# Side-chain replacements in a minibinder against a bacterial SRPBCC protein

The target is a bacterial ligand-binding SRPBCC domain-containing protein.

Target sequence: MQLKLTTKVTQDYISVKEGFNEKLFLSLNPPFPPVKLKEFGGCNKGDIVHLELNFIFFKQDWISEITYDNTSDSVFEFVDEGTKLPFFLKYWKHHHVVKKDNKDQSLIIDDITFKSPFILMDFFLFPVLWLQFAYRKPIYKRIFKS

Starting binder sequence: QLTAAERLINAMKYVTDKLANGEKITRADAIRVYNIAFGIDDDDDDDDDDDGIDFDDLVDVFNDPRYRSLLLKMLAQ

Predicted starting complex, target first:
């Protein structure tokens, strides 16, 4: 299944692009489950991101590799793809995009494609994942304003 | 004093109950799901947000015949 969320922020593209760092990703942790950022290699192709999800009674690893990156005067983007996923995911691809919208505004796009081990679980996961990524919107707006 | 996990469960229960009763999910229902999940009172302040939350995708998924059909098959077990 695919979900895509777009957030408009009142900050220039260069500043938003430069703000895509480890500190930002720590601030984007969902309200549940608690997440520990074990490795943030960066946003360049070949970099590794390692999260540990704490589900109270057990922990799950979430490891992704950056498989694509592109930077221009108006677009900053990268794709992370899951290499080790929690038990409820079989496939994970997250296309991160920062676009220049005008002089003082930018768009942040979270475009996710995922699959669970069976189709029924996809339908139950979609609303949960949608809410988890929608939680990022107020955080982006708070962090990225001039 | 609800935890984040309890709020998510309550939000999904709201939708499940409506779909089990044969109702369709409206945009107002999707907004309520969001408010339940994040502990937001029905008096929210994001009325001027142009790039705000687009609930259309969420509404479309909840009302997708494939989603409803699978849910009803599970409940019939």
């Amino acid at each position: 299944m695919q979900l895509k969320l777009t957030t408009k922020v009142t900050q220039d593209y260069i500043s938003v692009k430069e703000g895509f760092n480890e500190k930002l990703f720590l601030s984007l942790n969902p309200p549940f489950p608690p997440v520990k950022l074990k490795e943030f290699g960066g946003c360049n192709k070949g970099d590794i991101v390692h999260l540990e999800l704490n589900f109270i009674f057990f922990k799950q690893d979430w490891i992704s590799e950056i498989t694509y990156d592109n930077t221009s005067d108006s677009v900053f983007e990268f794709v992370d793809e899951g290499t080790k996923l929690p038990f409820f995911l079989k496939y994970w691809k997250h296309h991160h995009v920062v676009k220049k919208d005008n002089k003082d505004q930018s768009l942040i796009i979270d475009d996710i494609t995922f699959k669970s081990p069976f189709i029924l679980m996809d339908f139950f996961l979609f609303p949960v994942l949608w809410l988890q990524f929608a939680y990022r919107k107020p955080i982006y707006k708070r962090i990225f304003k001039s | 004093q609800l935890t984040a996990a309890e709020r998510l469960i309550n939000a999904m229960k709201y939708v499940t109950d409506k779909l089990a009763n044969g109702e369709k999910i409206t945009r107002a229902d999707a907004i309520r799901v969001y408010n339940i999940a994040f502990g937001i009172d029905d008096d929210d302040d994001d009325d001027d947000d142009d790039d705000g939350i687009d609930f259309d995708d969420l509404v479309d998924v909840f009302n997708d015949p494939r989603y409803r059909s699978l849910l009803l098959k599970m409940l019939a077990q």

All structures and binding effects described here, however plausible, are computed rather than measured.

## 1. A4P and D64H

Per the model, A4P with D64H probably boosts affinity. Binder position 4, in helix 1, rests on target P31 as either residue. The binder's loop residue D64 has no lasting contact, whereas histidine lies against target F123. A ring may suit that aromatic surface better than a carboxylate, but neither replacement is tested alone. Both are kept.

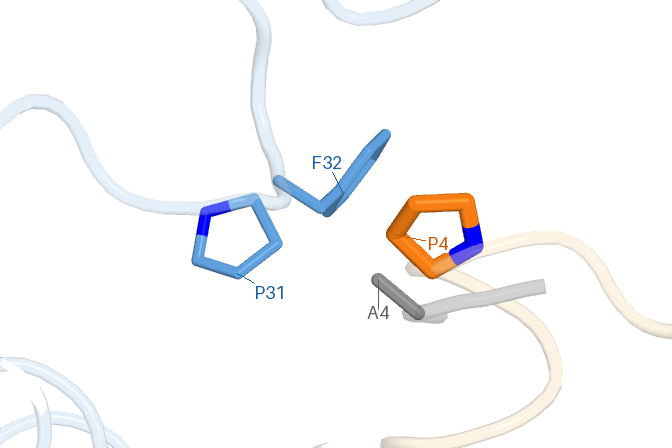
A4P beside target P31 and F32, with the old side chain gray, the new one orange and target residues blue. Only one of the repeated predictions is pictured each time, with dashes for its possible hydrogen bonds; the text follows the consensus of the predictions, so the two can differ.

## 2. A5P, Y34G, F55I and R66G

Against the incumbent, A5P, Y34G, F55I and R66G together likely lose heavily on predicted binding. The original residues meet target F32, L131/A134, W130 and F123, respectively, and the variant cannot be placed reliably. Removing aromatic rings and putting proline and glycine into helices could disturb both interface and fold. The incumbent stays.

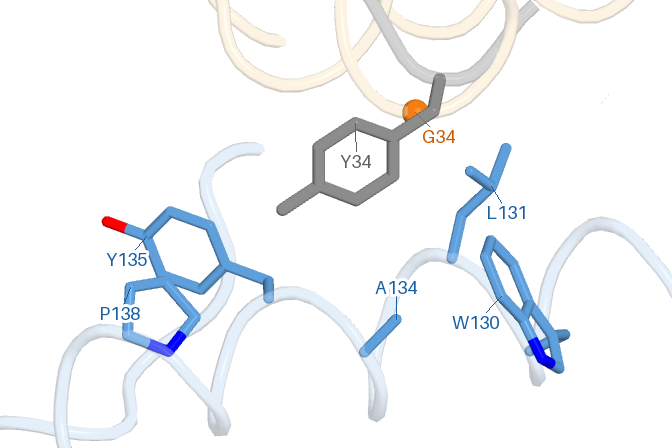
Y34G with target W130, L131, A134, Y135 and P138.

## 3. A37L and G52Y

Modelled with the target, the A37L/G52Y variant is seemingly a much weaker binder and is dropped. Binder A37 in helix 2 grazes target L131, and binder G52 in the loop grazes target K137 and K141. The variant's placement is uncertain, so crowding or lost loop flexibility can only be conjectured.

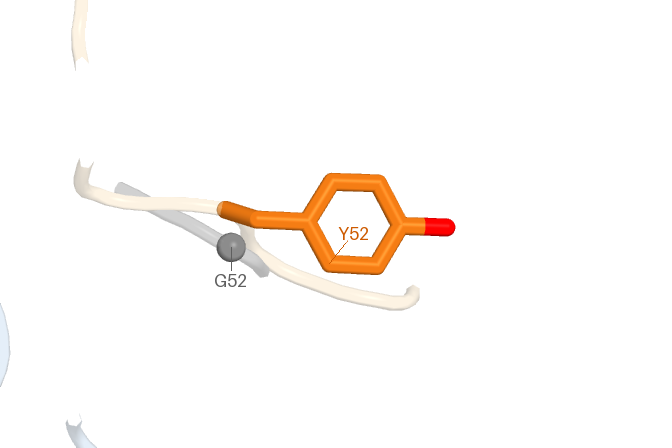
G52Y, with no target residue near enough to draw.

## 4. L70G

In the L70G variant, the predicted interaction is strengthened. The binder's helix 4 leucine sits against target L120 and F124, whereas glycine only brushes L120. The gain belongs to this replacement alone, although the reduced contact does not explain it. G70 is carried forward.

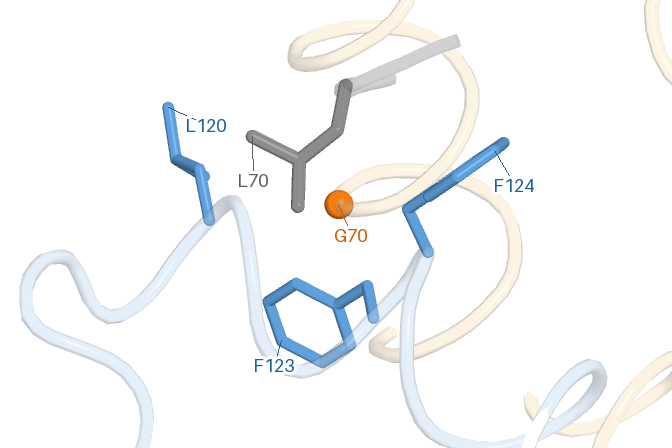
L70G with target L120, F123 and F124.

## 5. M12L, I53L, R66L and L71T

The model suggests that M12L, I53L, R66L and L71T together raise affinity, and all are kept. Binder R66 only skims target F123, while leucine settles against I119 and F123, plausibly a better match for this nonpolar patch. The other positions loosen: 12 from target P127, 53 from W130 and K137, and 71 from F124. Binder Y34 shifts from target L131 to W130, binder V61 gains target F123, and binder F38 leaves target P31. No single replacement can be credited.

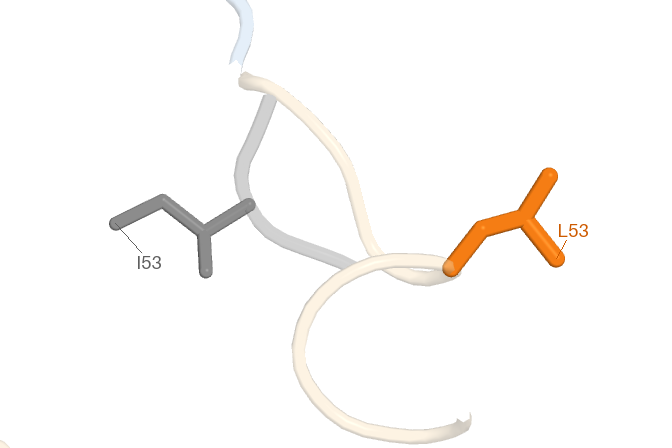
I53L, with the old binder laid onto the new pose and no target residue close enough to draw.

## 6. L12F, Y67V and G70V

L12F, Y67V and G70V together likely lose to the incumbent on predicted binding and are discarded. Binder F12 engages target P127, V128 and L131, and binder V70 engages target L120 and F124, where their predecessors make only light contact. However, binder V67 largely gives up tyrosine's hold on target F123 and F124, and binder L66 leaves target I119. The lost aromatic packing may outweigh the gains.

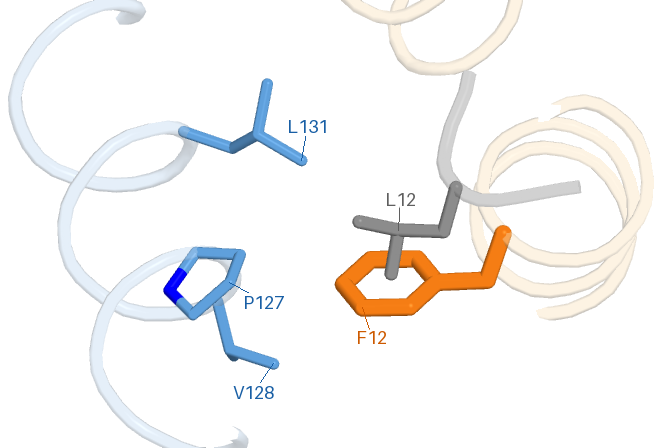
L12F with target P127, V128 and L131.

## 7. V61A and H64D

The modelled V61A/H64D variant appears to bind far more weakly and is not kept. Binder V61 in helix 3 spans target F123, F126 and P127, but alanine reaches only F126. Binder D64 still meets target F123, now placing a charge beside the ring, and binder L66 loses target I119. Either thinner packing or the charge could be responsible.

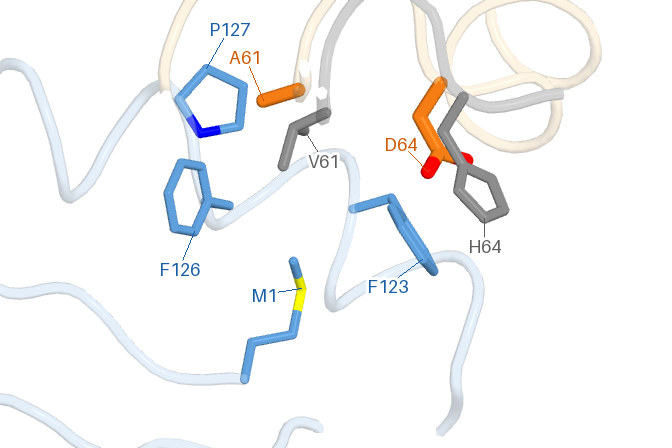
V61A and H64D with target M1, F123, F126 and P127.

## 8. D54I, V61Y and L66Y

With D54I, V61Y and L66Y, the computed interaction is greatly weakened, and the incumbent stands. Binder D54 makes a backbone hydrogen bond to target W130, while binder V61 and L66 share target F123. Tyrosines may overcrowd that patch, but no dependable arrangement of the complex emerges to confirm this.

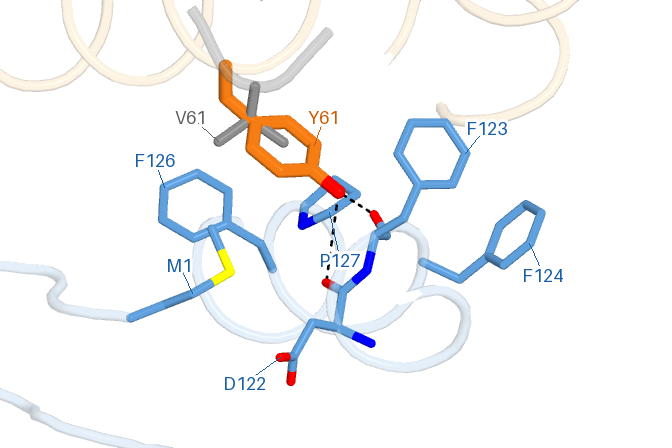
V61Y with target M1, D122, F123, F124, F126 and P127.

## 9. L8M, D50L and K73A

According to the model, L8M, D50L and K73A together probably improve affinity, and they are retained. In helix 1, binder M8 keeps leucine's contact with target L131 and extends to Q132. Binder position 50 loses a glancing contact with target K8, and position 73 has no steady partner either way. Binder D49 gains a salt bridge to target K141, which may help, while binder Y34 and F38 lose target A134 and L131, respectively.

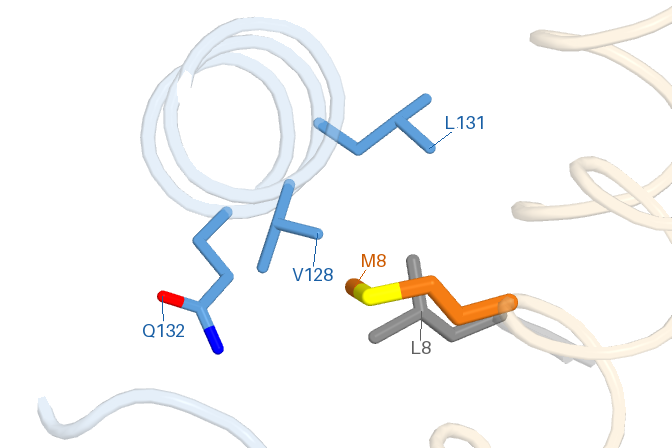
L8M with target V128, L131 and Q132.

## 10. F38I

F38I likely ties with the incumbent on predicted binding and is not adopted. In helix 2, isoleucine keeps target Y135 but loses A134, which binder Y34 picks up. Binder L58 also leaves target F126. The ring at position 38 thus seems dispensable.

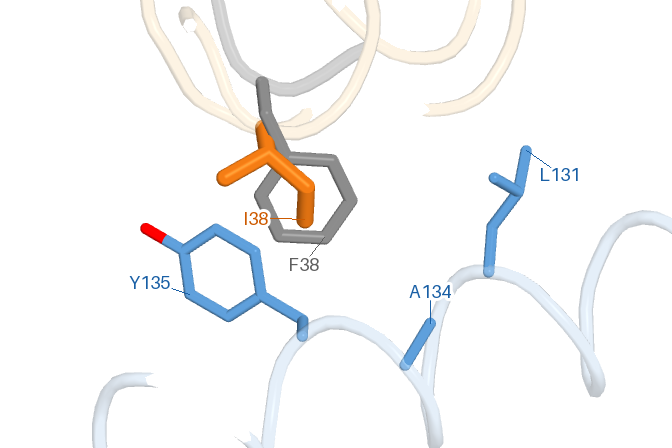
F38I with target L131, A134 and Y135.

## 11. M8I and L66V

In the modelled complex, the M8I/L66V variant is seemingly a stronger binder, and it becomes the incumbent. Binder I8 keeps target L131 and trades polar Q132 for F32 and Y135, while binder A5 and L12 settle onto target F32 and P127, respectively. Binder V66 keeps target F123 and exchanges I119 for L120, and binder V61 loses target P127. Branched isoleucine may seat helix 1 better among the aromatic rings, though its effect is not isolated.

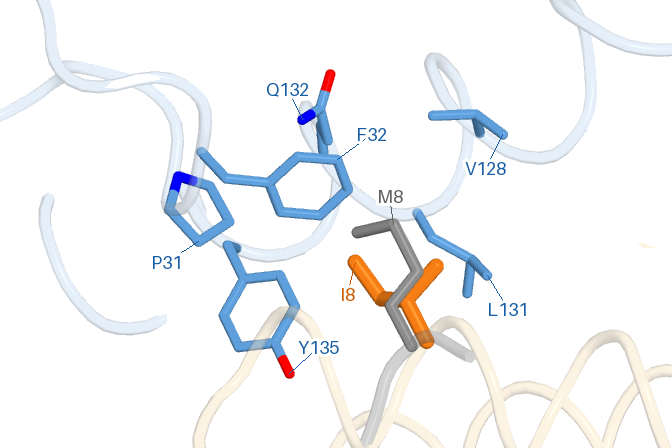
M8I with target P31, F32, V128, L131, Q132 and Y135.

## 12. T16A and V66L

With T16A and V66L, the predicted interaction is preserved. Binder position 16 makes no steady contact as either residue. Leucine at binder position 66 returns from target L120 to I119 while holding F123, and binder F38 loses target P138. Either aliphatic residue seems to serve at 66. The incumbent is unchanged.

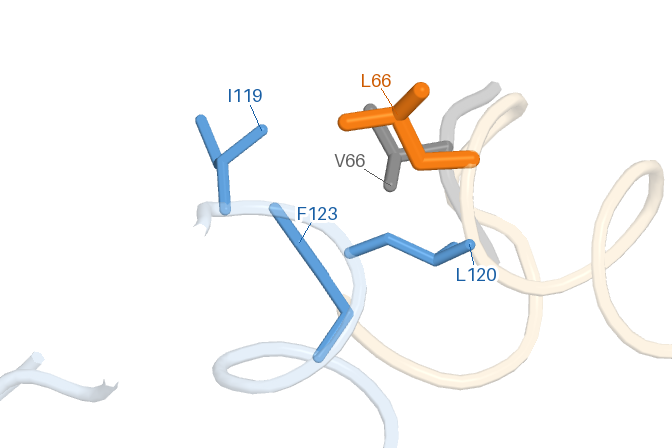
V66L with target I119, L120 and F123.

## 13. D60N

Per the model, D60N probably leaves affinity unaltered, and it is not kept. Neither residue at this helix 3 position engages the target steadily, which may explain why the charge matters little. Binder D48 loses its backbone hydrogen bond to target K141 at no evident cost.

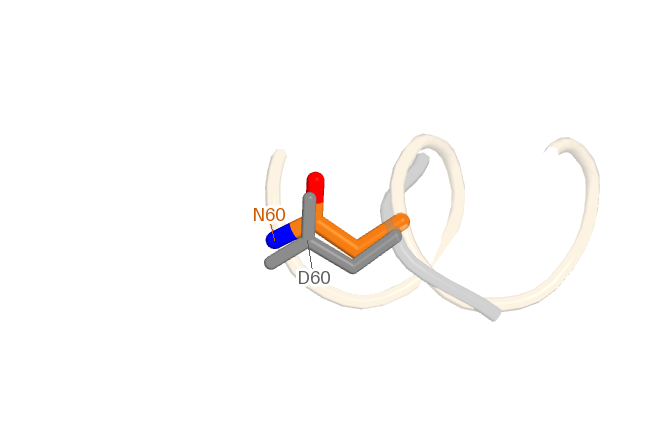
D60N, with no target residue within drawing distance.

## 14. F62M, H64F and G70Y

Against the incumbent, F62M, H64F and G70Y together likely lose by a wide margin on predicted binding and are rejected. Binder positions 62 and 64 keep target P127 and F123, and binder Y70 presses on target F124, which glycine only grazes. Farther away, binder I8 loses target F32 and Y135, and binder A37 loses its backbone hydrogen bond to Y135. Added bulk at one end may displace the other.

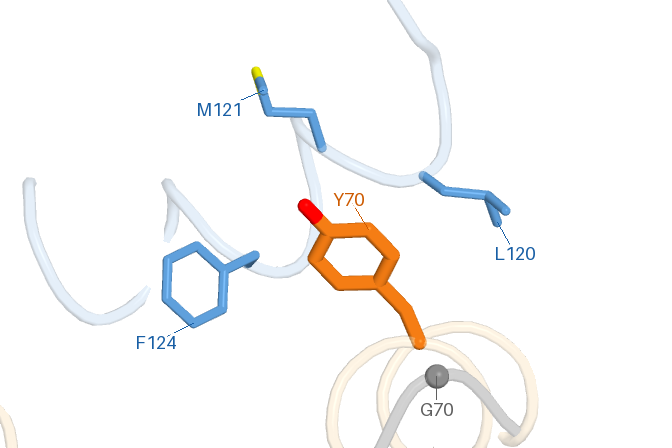
G70Y with target L120, M121 and F124.

## 15. F38L, L53M, V66L and M74L

Modelled with the target, the F38L/L53M/V66L/M74L variant seems no different as a binder, so the incumbent remains. Binder position 38 keeps target A134, Y135 and P138; 53 keeps L5, W130, A134 and K137; and 74 keeps F124. Position 66 again swaps target L120 for I119, amid some repacking of helices 1 and 2. These nonpolar exchanges apparently cover much the same surface.

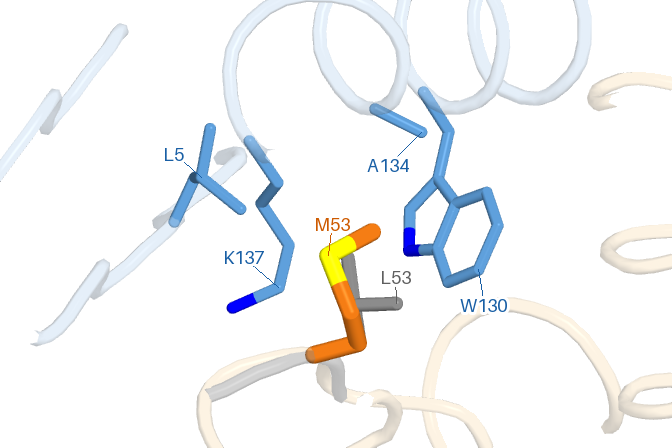
L53M with target L5, W130, A134 and K137.

## 16. F38L

With F38L alone, the computed interaction is maintained. Leucine covers target A134, Y135 and P138 as phenylalanine does, suggesting that nonpolar bulk suffices. Binder Y34 gains target A134, while binder D48 and L58 lose target K141 and F126, respectively. The incumbent keeps F38.

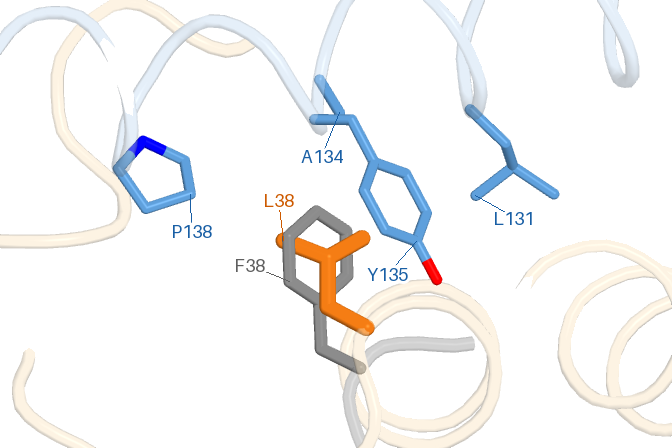
F38L with target L131, A134, Y135 and P138.

## 17. L12A, F38I, D49N and D57E

The model indicates that L12A, F38I, D49N and D57E together lower affinity sharply, and none is kept. Binder A12 no longer reaches target P127, and binder I38 retains only target Y135. Neutral N49 forfeits the salt bridge to target K141, while binder E57 still meets target F126. Binder A5 and I8 also lose target F32, and I8 loses L131. Since F38I alone is tolerated in design 10, loosened helix 1 packing or the missing salt bridge seems the likelier cause.

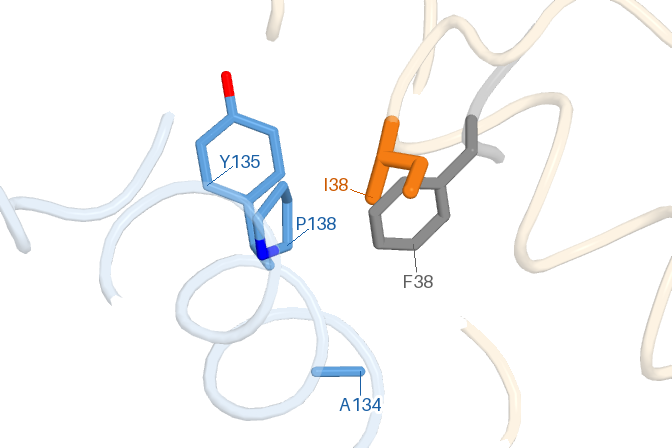
F38I with target A134, Y135 and P138.

## 18. F38L, D57S and V66L

F38L, D57S and V66L together likely match the incumbent on predicted binding and are not adopted. Binder L38 keeps the same partners, and binder L66 again takes target I119 in place of L120. Binder S57 rests on target F126 as aspartate does, so a charge there appears unnecessary.

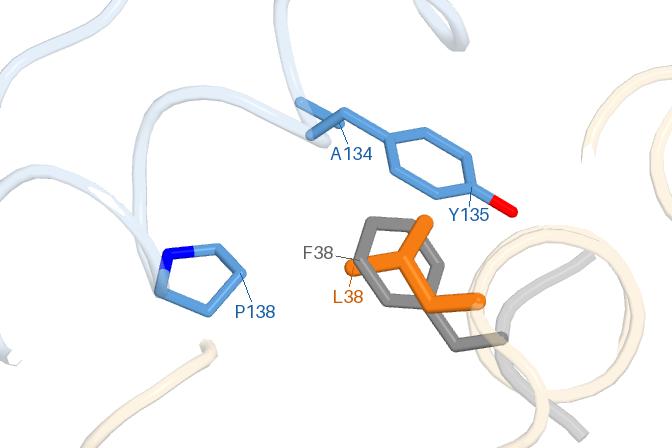
F38L with target A134, Y135 and P138.

## The final design and what the predictions favor

Design 11 is the best overall and is predicted to bind far better than the start. It carries A4P, L8I, M12L, D50L, I53L, D64H, R66V, L70G, L71T and K73A, and its interface is modelled with confidence.

Final binder sequence: QLTPAERIINALKYVTDKLANGEKITRADAIRVYNIAFGIDDDDDDDDDLDGLDFDDLVDVFNHPVYRSGTLAMLAQ

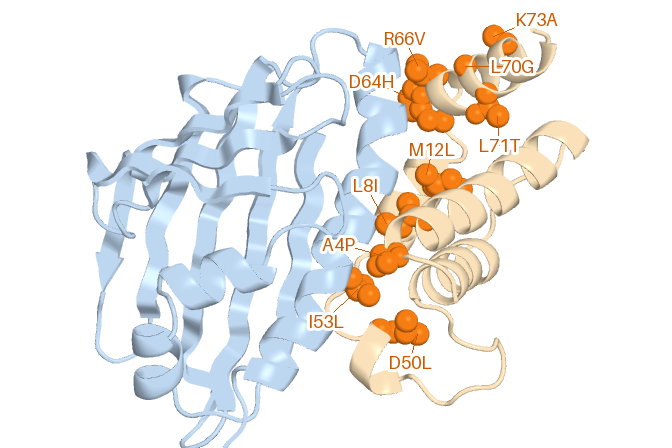
The final complex, with the target pale blue, the binder pale orange and side chains that differ from the start as orange spheres.

The predictions favor broad nonpolar coverage of the target's helical surface from L120 to P138. Around target F32, P127, L131 and Y135, they favor medium aliphatic side chains at binder positions 8 and 12, supported by V33 and a small A37. Position 38 accepts phenylalanine, leucine or isoleucine. Target W130 is enclosed by the binder's aromatic Y34 and F55 and aliphatic L53 and L58. Target F123 is met by binder V61, rings at 64 and 67, and valine or leucine at 66.

Polar contacts come mainly from the binder's loop. D49 forms a salt bridge with target K141, and binder D48, D51, G52 and D54 make backbone hydrogen bonds with target K141, K137, T6 and W130, respectively.

The predictions favor glycine over leucine at binder position 70, so more contact is not always better. They disfavor designs that shrink 12 or 61 to alanine, strip the rings from 34, 55 or 67, enlarge 37 and 52, or put tyrosine at 61, 66 or 70. Each of these cautions rests on combined replacements, so the individual contributions remain uncertain.